Biochemist: The target is a bacterial protein annotated as "RNA signal recognition particle 4.5S RNA": MPKYVDGFVLPVPKKNLAAYFKMAKAASKVWRDHGALEYRECVGEDMKVKFGTPFPKQMNCKPSETVVFSWIVYKSRAHRDQVNAKVMKDPRIAEMCDEKNMPFDAKRMLYGGFSVAVEI

The starting minibinder is: RVDLRRLLEDSELDDFDRALVRLLIRARETGSGLFFLGVGYSAFEREKADDDARAIAELRRAVEEVFEEA

The two are predicted to dock like this:
Amino acid sequence: MPKYVDGFVLPVPKKNLAAYFKMAKAASKVWRDHGALEYRECVGEDMKVKFGTPFPKQMNCKPSETVVFSWIVYKSRAHRDQVNAKVMKDPRIAEMCDEKNMPFDAKRMLYGGFSVAVEI
Amino acid sequence: RVDLRRLLEDSELDDFDRALVRLLIRARETGSGLFFLGVGYSAFEREKADDDARAIAELRRAVEEVFEEA
Repeated sequence: MPKYVDGFVLPVPKKNLAAYFKMAKAASKVWRDHGALEYRECVGEDMKVKFGTPFPKQMNCKPSETVVFSWIVYKSRAHRDQVNAKVMKDPRIAEMCDEKNMPFDAKRMLYGGFSVAVEI
Repeated sequence: RVDLRRLLEDSELDDFDRALVRLLIRARETGSGLFFLGVGYSAFEREKADDDARAIAELRRAVEEVFEEA
């Protein structure tokens, strides 16, 4: 059964990056504790590209915003669903929801699941 | 507006559904947690795609309401 990936692309206000990564670090522990194989959060760096559509353009980023690209790797589609169900019930997630406003607008997030077709 | 506290008690919901309702309650009360709600709802929709139970339909409406309110 192929490995599985949840992928995320989102605009994050630059002023909120420290708060974003603090929350992401806490979230990564929850996913890893429930068996996720990998959890990565990446800040956009080389975004002025001439071929294809740049991420900031596609995401309608303001100059005050940056793009974050993140993913979570699982053993299979079934494992991904099992891990996410456990994460959703974890009280540490409710604890994060008790914080003030999220450091990003979730409505602007791209999110989806991907089956790994090629890996070395 | 869906009454989330009543929905939490609905016998048609399982423990997974109730976890989602708790996230909705927190998001409505704090204005926070939409990321986790989005991930949780994606898992819920896969599990419940063909479930026509009244409480499940009501839960779907509640998710739409909370995202719209944000």

Which site are we considering?

Structural biologist: A mostly helical surface that includes target R77, D81, M88 and C97, with nearby strands and loops. Every structure here is predicted, and every verdict on binding is computed from those structures, not measured. Each mutant is compared with the reference, the best design so far. Initially that is the starting binder, which has no reliable placement on the target.

Biochemist: Does F36L give this binder better affinity than the reference has?

Structural biologist: No, poorer predicted affinity. Binder helix 3 loses an aromatic ring, but neither version docks convincingly, so contacts cannot explain the drop.

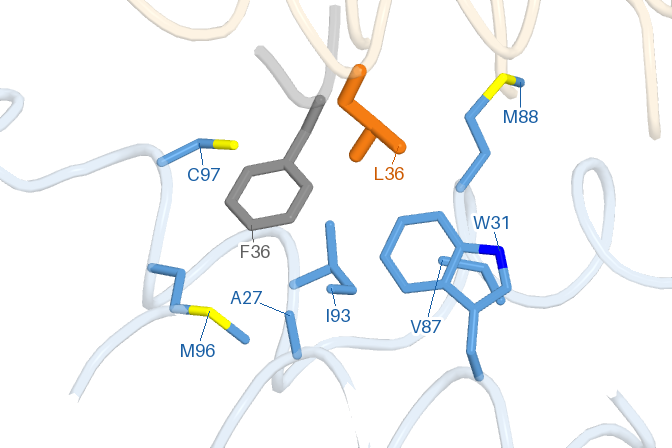
F36L near target W31, I93 and M96, with the old side chain gray, the new one orange and target residues blue. Only one of the repeated predictions is pictured each time, with dashes for its possible hydrogen bonds; the text counts only contacts that most of the models share.

Biochemist: How would G40N, S42A and F67D change the interaction?

Structural biologist: They are predicted to weaken it. The pose stays uncertain, though a charge replacing phenylalanine in helix 4 might unsettle the binder's own fold.

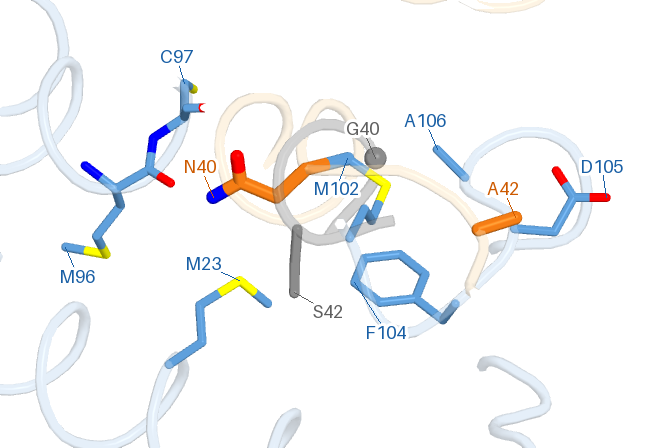
G40N and S42A near target M96, M102 and F104, with the old binder overlaid on the new pose.

Biochemist: Will the target be bound less tightly after T30Y, G33Y and S42W?

Structural biologist: Yes, less tightly in the model. Small residues become bulky aromatics, but I cannot blame any particular one, and there is no dependable pose.

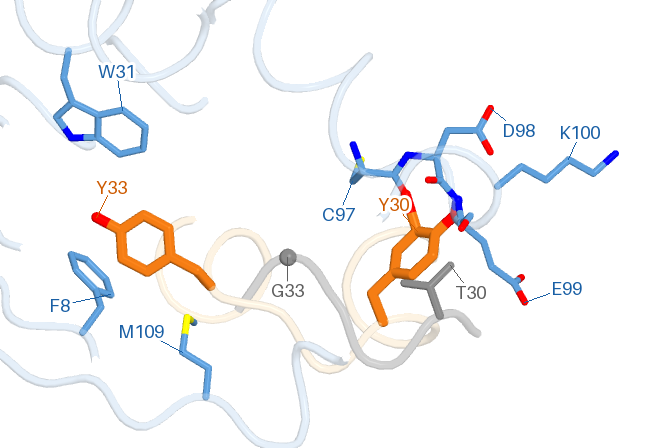
T30Y and G33Y near target C97 and D98, with the old binder overlaid on the new pose.

Biochemist: If we swap in the T30H, S32E, S42M mutant, does the binder hold on any differently?

Structural biologist: Yes, it is expected to lose hold. These replacements in helix 3 and the preceding loop leave the placement unresolved, and the cause with it.

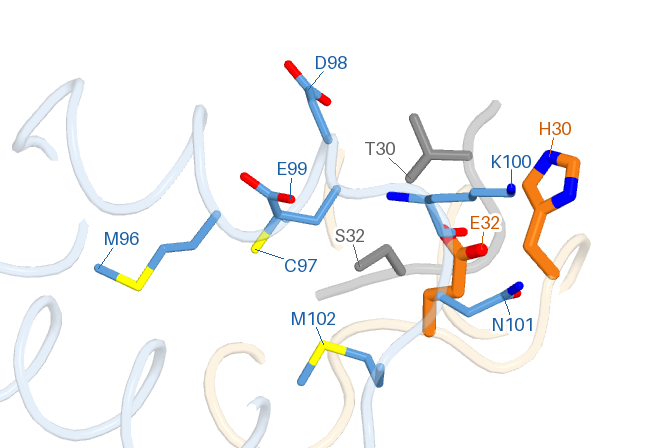
S32E and T30H near target M96, D98 and M102.

Biochemist: Is complex formation favoured or disfavoured by L23F, R26K and S32K?

Structural biologist: Neither; predicted formation is essentially unaffected. These replacements in helices 2 and 3 produce no trustworthy contacts, and the starting binder remains the reference.

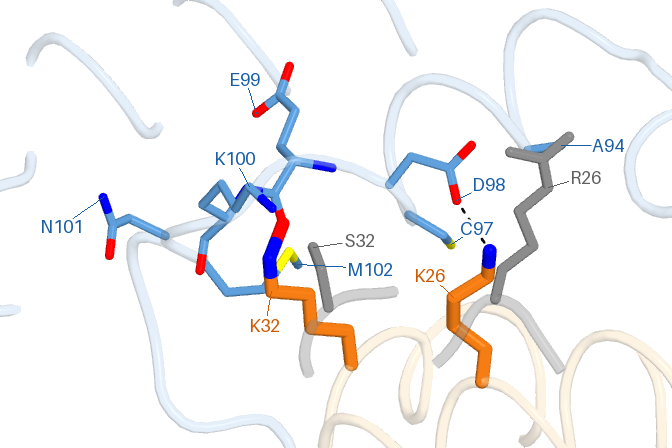
S32K and R26K near target A94, C97 and D98.

Biochemist: True or false: F16N, A19F and L34Y would boost affinity.

Structural biologist: False; modelled affinity goes down. Aromatic bulk is redistributed across binder helices 2 and 3, but the docking is too uncertain to show why that hurts.

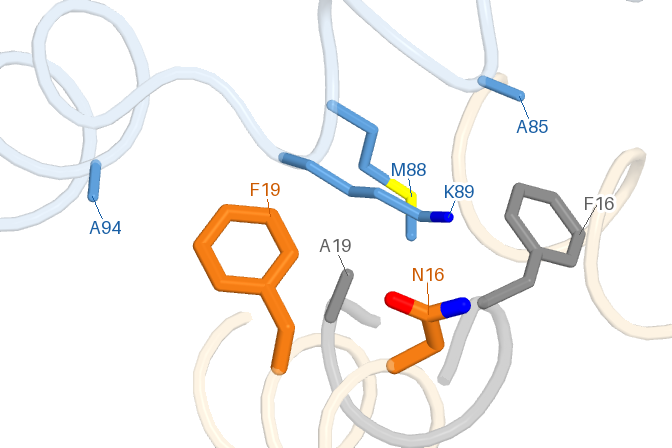
A19F and F16N near target A85, M88 and K89.

Biochemist: Do E9A, V39M and R46S give better affinity than the reference has?

Structural biologist: No, about equal computed affinity. Removing charges from helices 1 and 3 and lengthening binder residue 39 yields no settled pose, so this mutant is set aside.

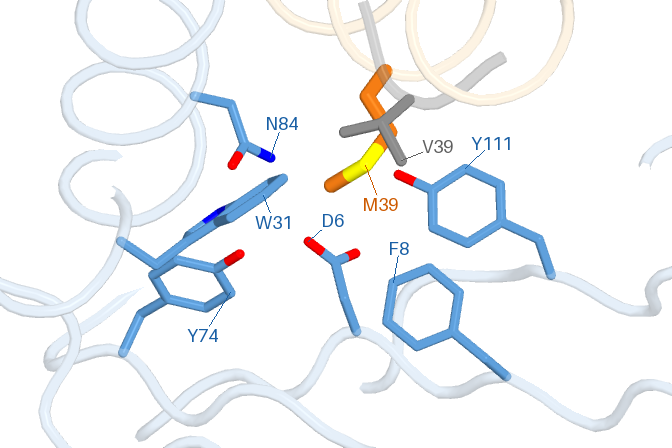
V39M near target F8, W31 and Y111.

Biochemist: How would G31P, S32L and R46S change the interaction?

Structural biologist: They are predicted to strengthen it, and this mutant becomes the reference. Binder helix 3 now has a definite seat. Its P31 rests on target M102, its L32 nestles among target M23, M96 and M102, and its S46 hydrogen-bonds to target D81. Leucine plausibly suits those greasy methionines better than serine, and proline is often comfortable at a helix start. None is tested alone, however, and R46S also appears in the previous, neutral mutant.

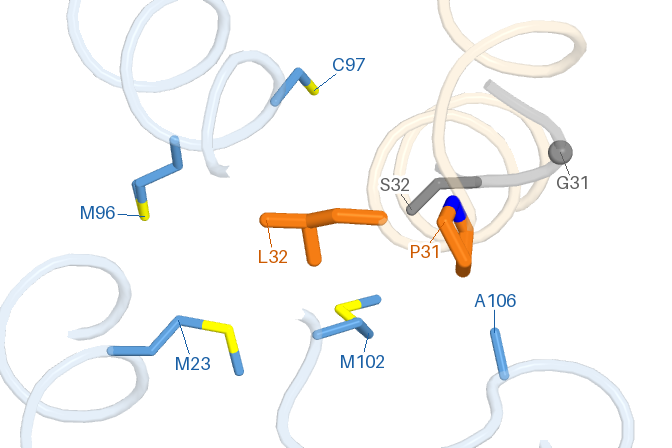
S32L and G31P near target M23, M96 and M102, with the old binder overlaid on the new pose.

Biochemist: Will the target be bound less tightly after A43S?

Structural biologist: No, more tightly in the prediction, so S43 is kept. The alanine in binder helix 3 lies against target D81, N84 and A85. Serine adds a hydroxyl that hydrogen-bonds to D81 and N84, probably a better match for this polar patch. Elsewhere, binder F36 and V39 gain contact with target M88, and binder S46 bonds to target R77.

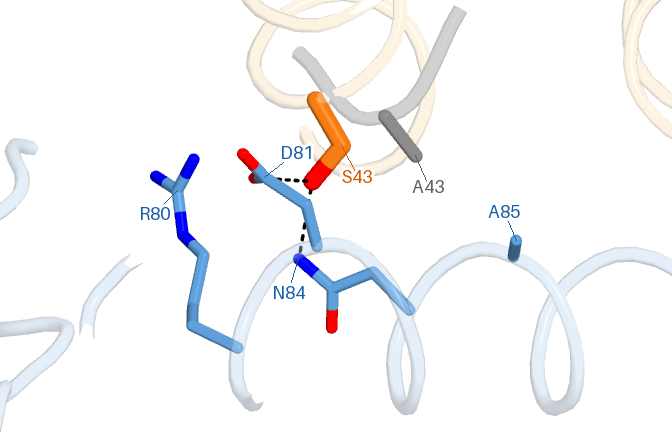
A43S near target R80, D81, N84 and A85.

Biochemist: If we swap in G33A, does the binder hold on any differently?

Structural biologist: Yes, it is expected to hold on far better, making this the reference. Glycine in binder helix 3 only grazes target C97, whereas alanine's methyl group sits against it. Binder L32 also reaches C97, and binder R26 gains hydrogen bonds to the target backbone at A94 and C97, while binder T30 loses its bond there. Alanine may both fill a small gap and steady the helix.

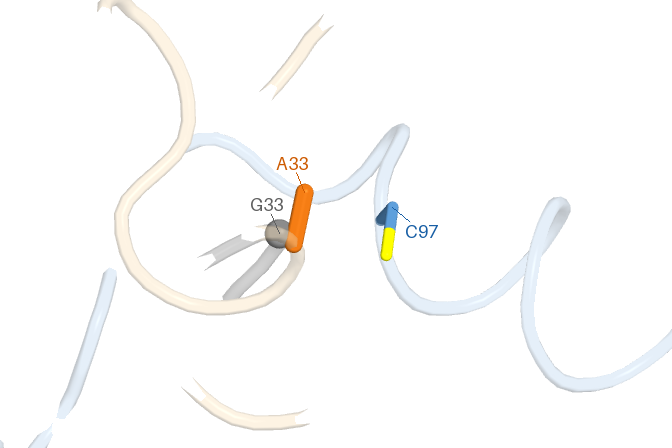
G33A beside target C97.

Biochemist: Is complex formation favoured or disfavoured by L23M?

Structural biologist: Strongly disfavoured in the model, so L23 stays. This leucine in binder helix 2 just brushes target M88, I93 and C97; methionine presses on M88 and C97. Although binder T30 regains its backbone bond, binder R26 loses its grip on target C97, and binder F36 leaves target M96. The longer side chain seems to gain contact at its neighbours' expense.

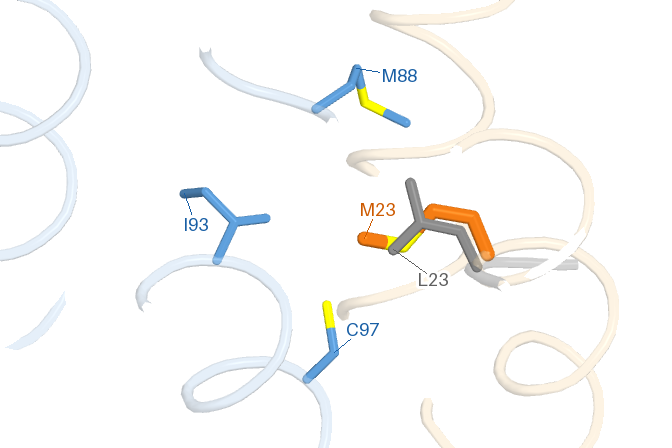
L23M near target M88, I93 and C97.

Biochemist: True or false: L20I, V39I and E47L would boost affinity.

Structural biologist: True, predicted affinity goes up, and all three are carried forward. In binder helix 3, I39 keeps valine's contacts with target M88 and Y111 and also reaches target F8. Binder L47 lies against target D81 as glutamate does, but without the opposing negative charge. Binder F35 picks up target F104 and A106, though S46 loses its bond to target R77. In helix 2, binder residue 20 gives up a faint contact with target M88. Fuller packing and relieved repulsion could both contribute; this mutant cannot separate them.

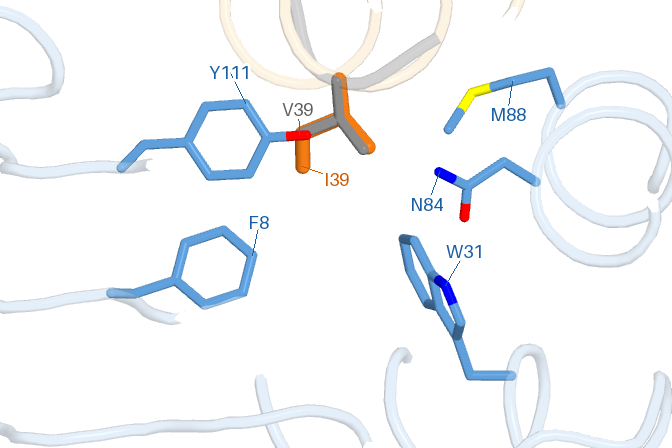
V39I near target F8, M88 and Y111.

Biochemist: Does R61Q give better affinity than the reference has?

Structural biologist: No, about equal computed affinity. Neither side chain at this position in binder helix 4 makes lasting contact with the target, and the reference stands.

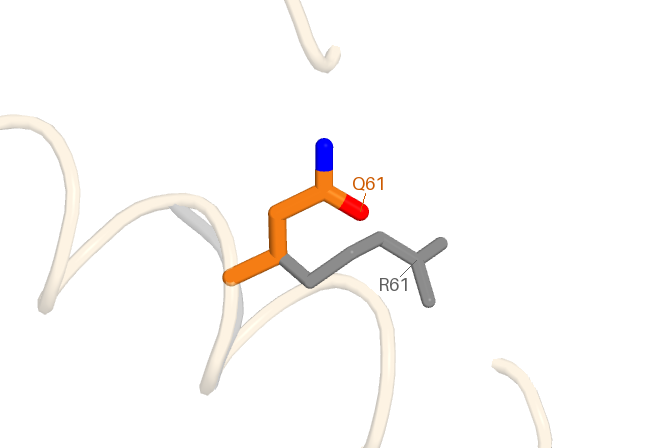
R61Q, with no target residue close enough to be drawn.

Biochemist: How would L23F, R26Y and L32D change the interaction?

Structural biologist: They are predicted to weaken it greatly, so the mutant is dropped. Binder Y26 touches target A94 and C97 but lacks arginine's hydrogen bonds to their backbone and its salt bridge with target D98. Binder D32 retains only target M102, giving up leucine's contacts with M23, M96 and C97. Binder F23 leans more fully on target M88, I93 and C97, apparently without compensating. Lost polar bonds and a charge in a greasy patch are likely costs, though their shares are unknown.

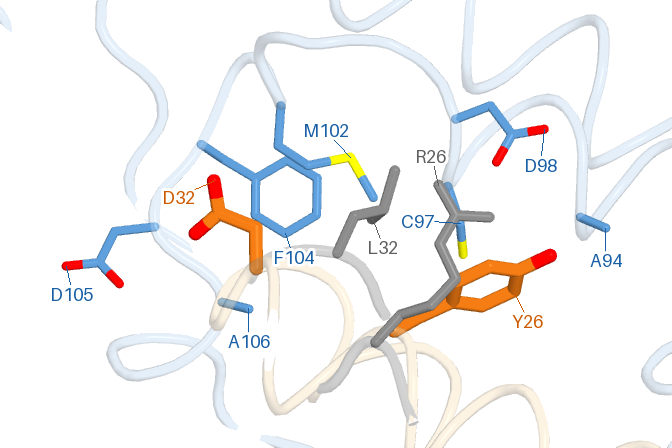
L32D and R26Y near target A94, C97, D98 and M102, with the old binder overlaid on the new pose.

Biochemist: Will the target be bound less tightly after I39V, S43A and S46R?

Structural biologist: Yes, less tightly in the model, and the reference is unchanged. All three restore starting residues in binder helix 3. Valine no longer reaches target F8, and alanine cannot hydrogen-bond to target D81 and N84. Arginine lies against target R77 and D81, losing serine's bond to D81 and bringing positive charge close to R77. Any of these might account for the decline.

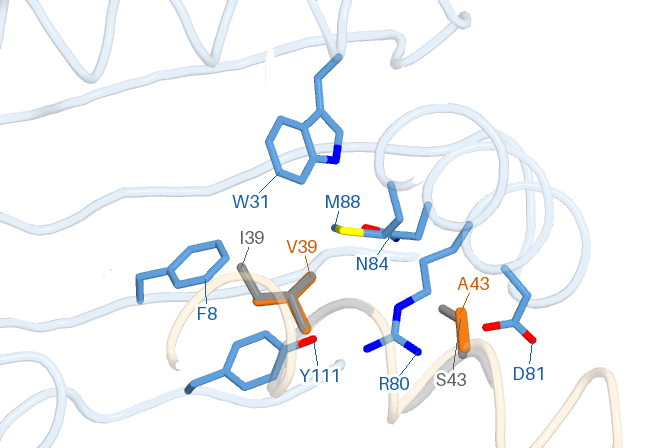
I39V and S43A near target F8, D81, N84 and Y111.

Biochemist: If we swap in L24A, does the binder hold on any differently?

Structural biologist: Not really; the predicted hold is about the same. Neither leucine nor alanine at this spot in binder helix 2 consistently touches the target, and the replacement is not kept.

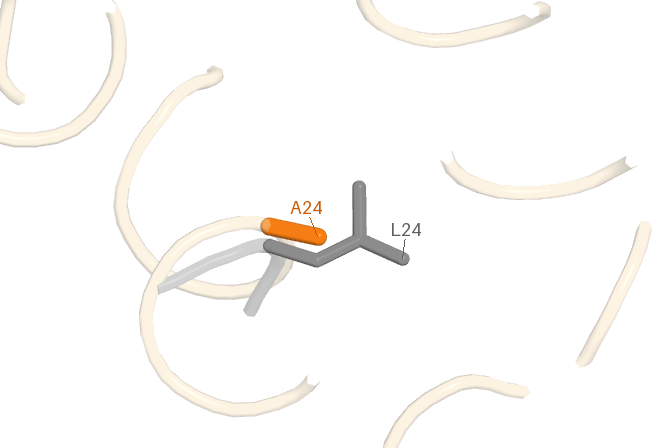
L24A, with no target residue near enough to be shown.

Biochemist: Which design comes out best overall?

Structural biologist: The one carrying L20I, G31P, S32L, G33A, V39I, A43S, R46S and E47L. It is predicted to bind far better than the starting binder, with a confidently modelled interface.

Its sequence is: RVDLRRLLEDSELDDFDRAIVRLLIRARETPLALFFLGIGYSSFESLKADDDARAIAELRRAVEEVFEEA

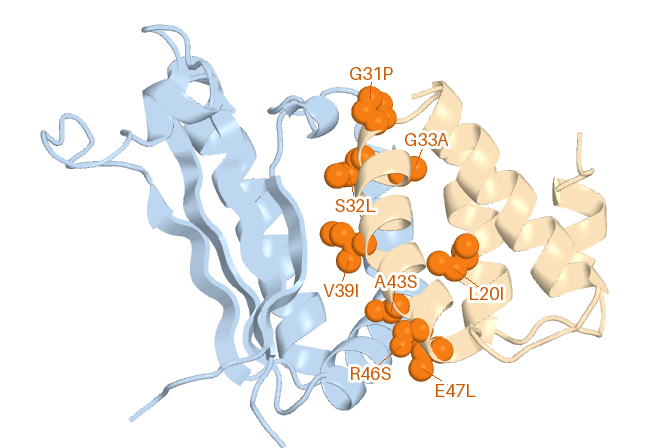
The whole final complex, with the target pale blue, the binder pale orange and side chains that differ from the start as orange spheres.

Biochemist: What does this target want from a binder?

Structural biologist: The predictions favour a helix 3 that begins hydrophobic: P31 and L32 against the target's methionines, a compact A33 against target C97, then F35, F36 and I39 across the surface formed by target F8, W31, M88, I93 and Y111. Further along, they favour small hydroxyl side chains, with binder S42, S43 and S46 bonding to the patch of target R80, D81 and N84, and an uncharged L47 beside it.

From helix 2, binder F16 and A19 cover target M88, while R26 ties into target D98 and the nearby backbone. The models argue against methionine at binder position 23. Less certainly, because those replacements come in groups, they also discourage aspartate at 32, tyrosine in place of R26, and like charges facing target R77 or D81.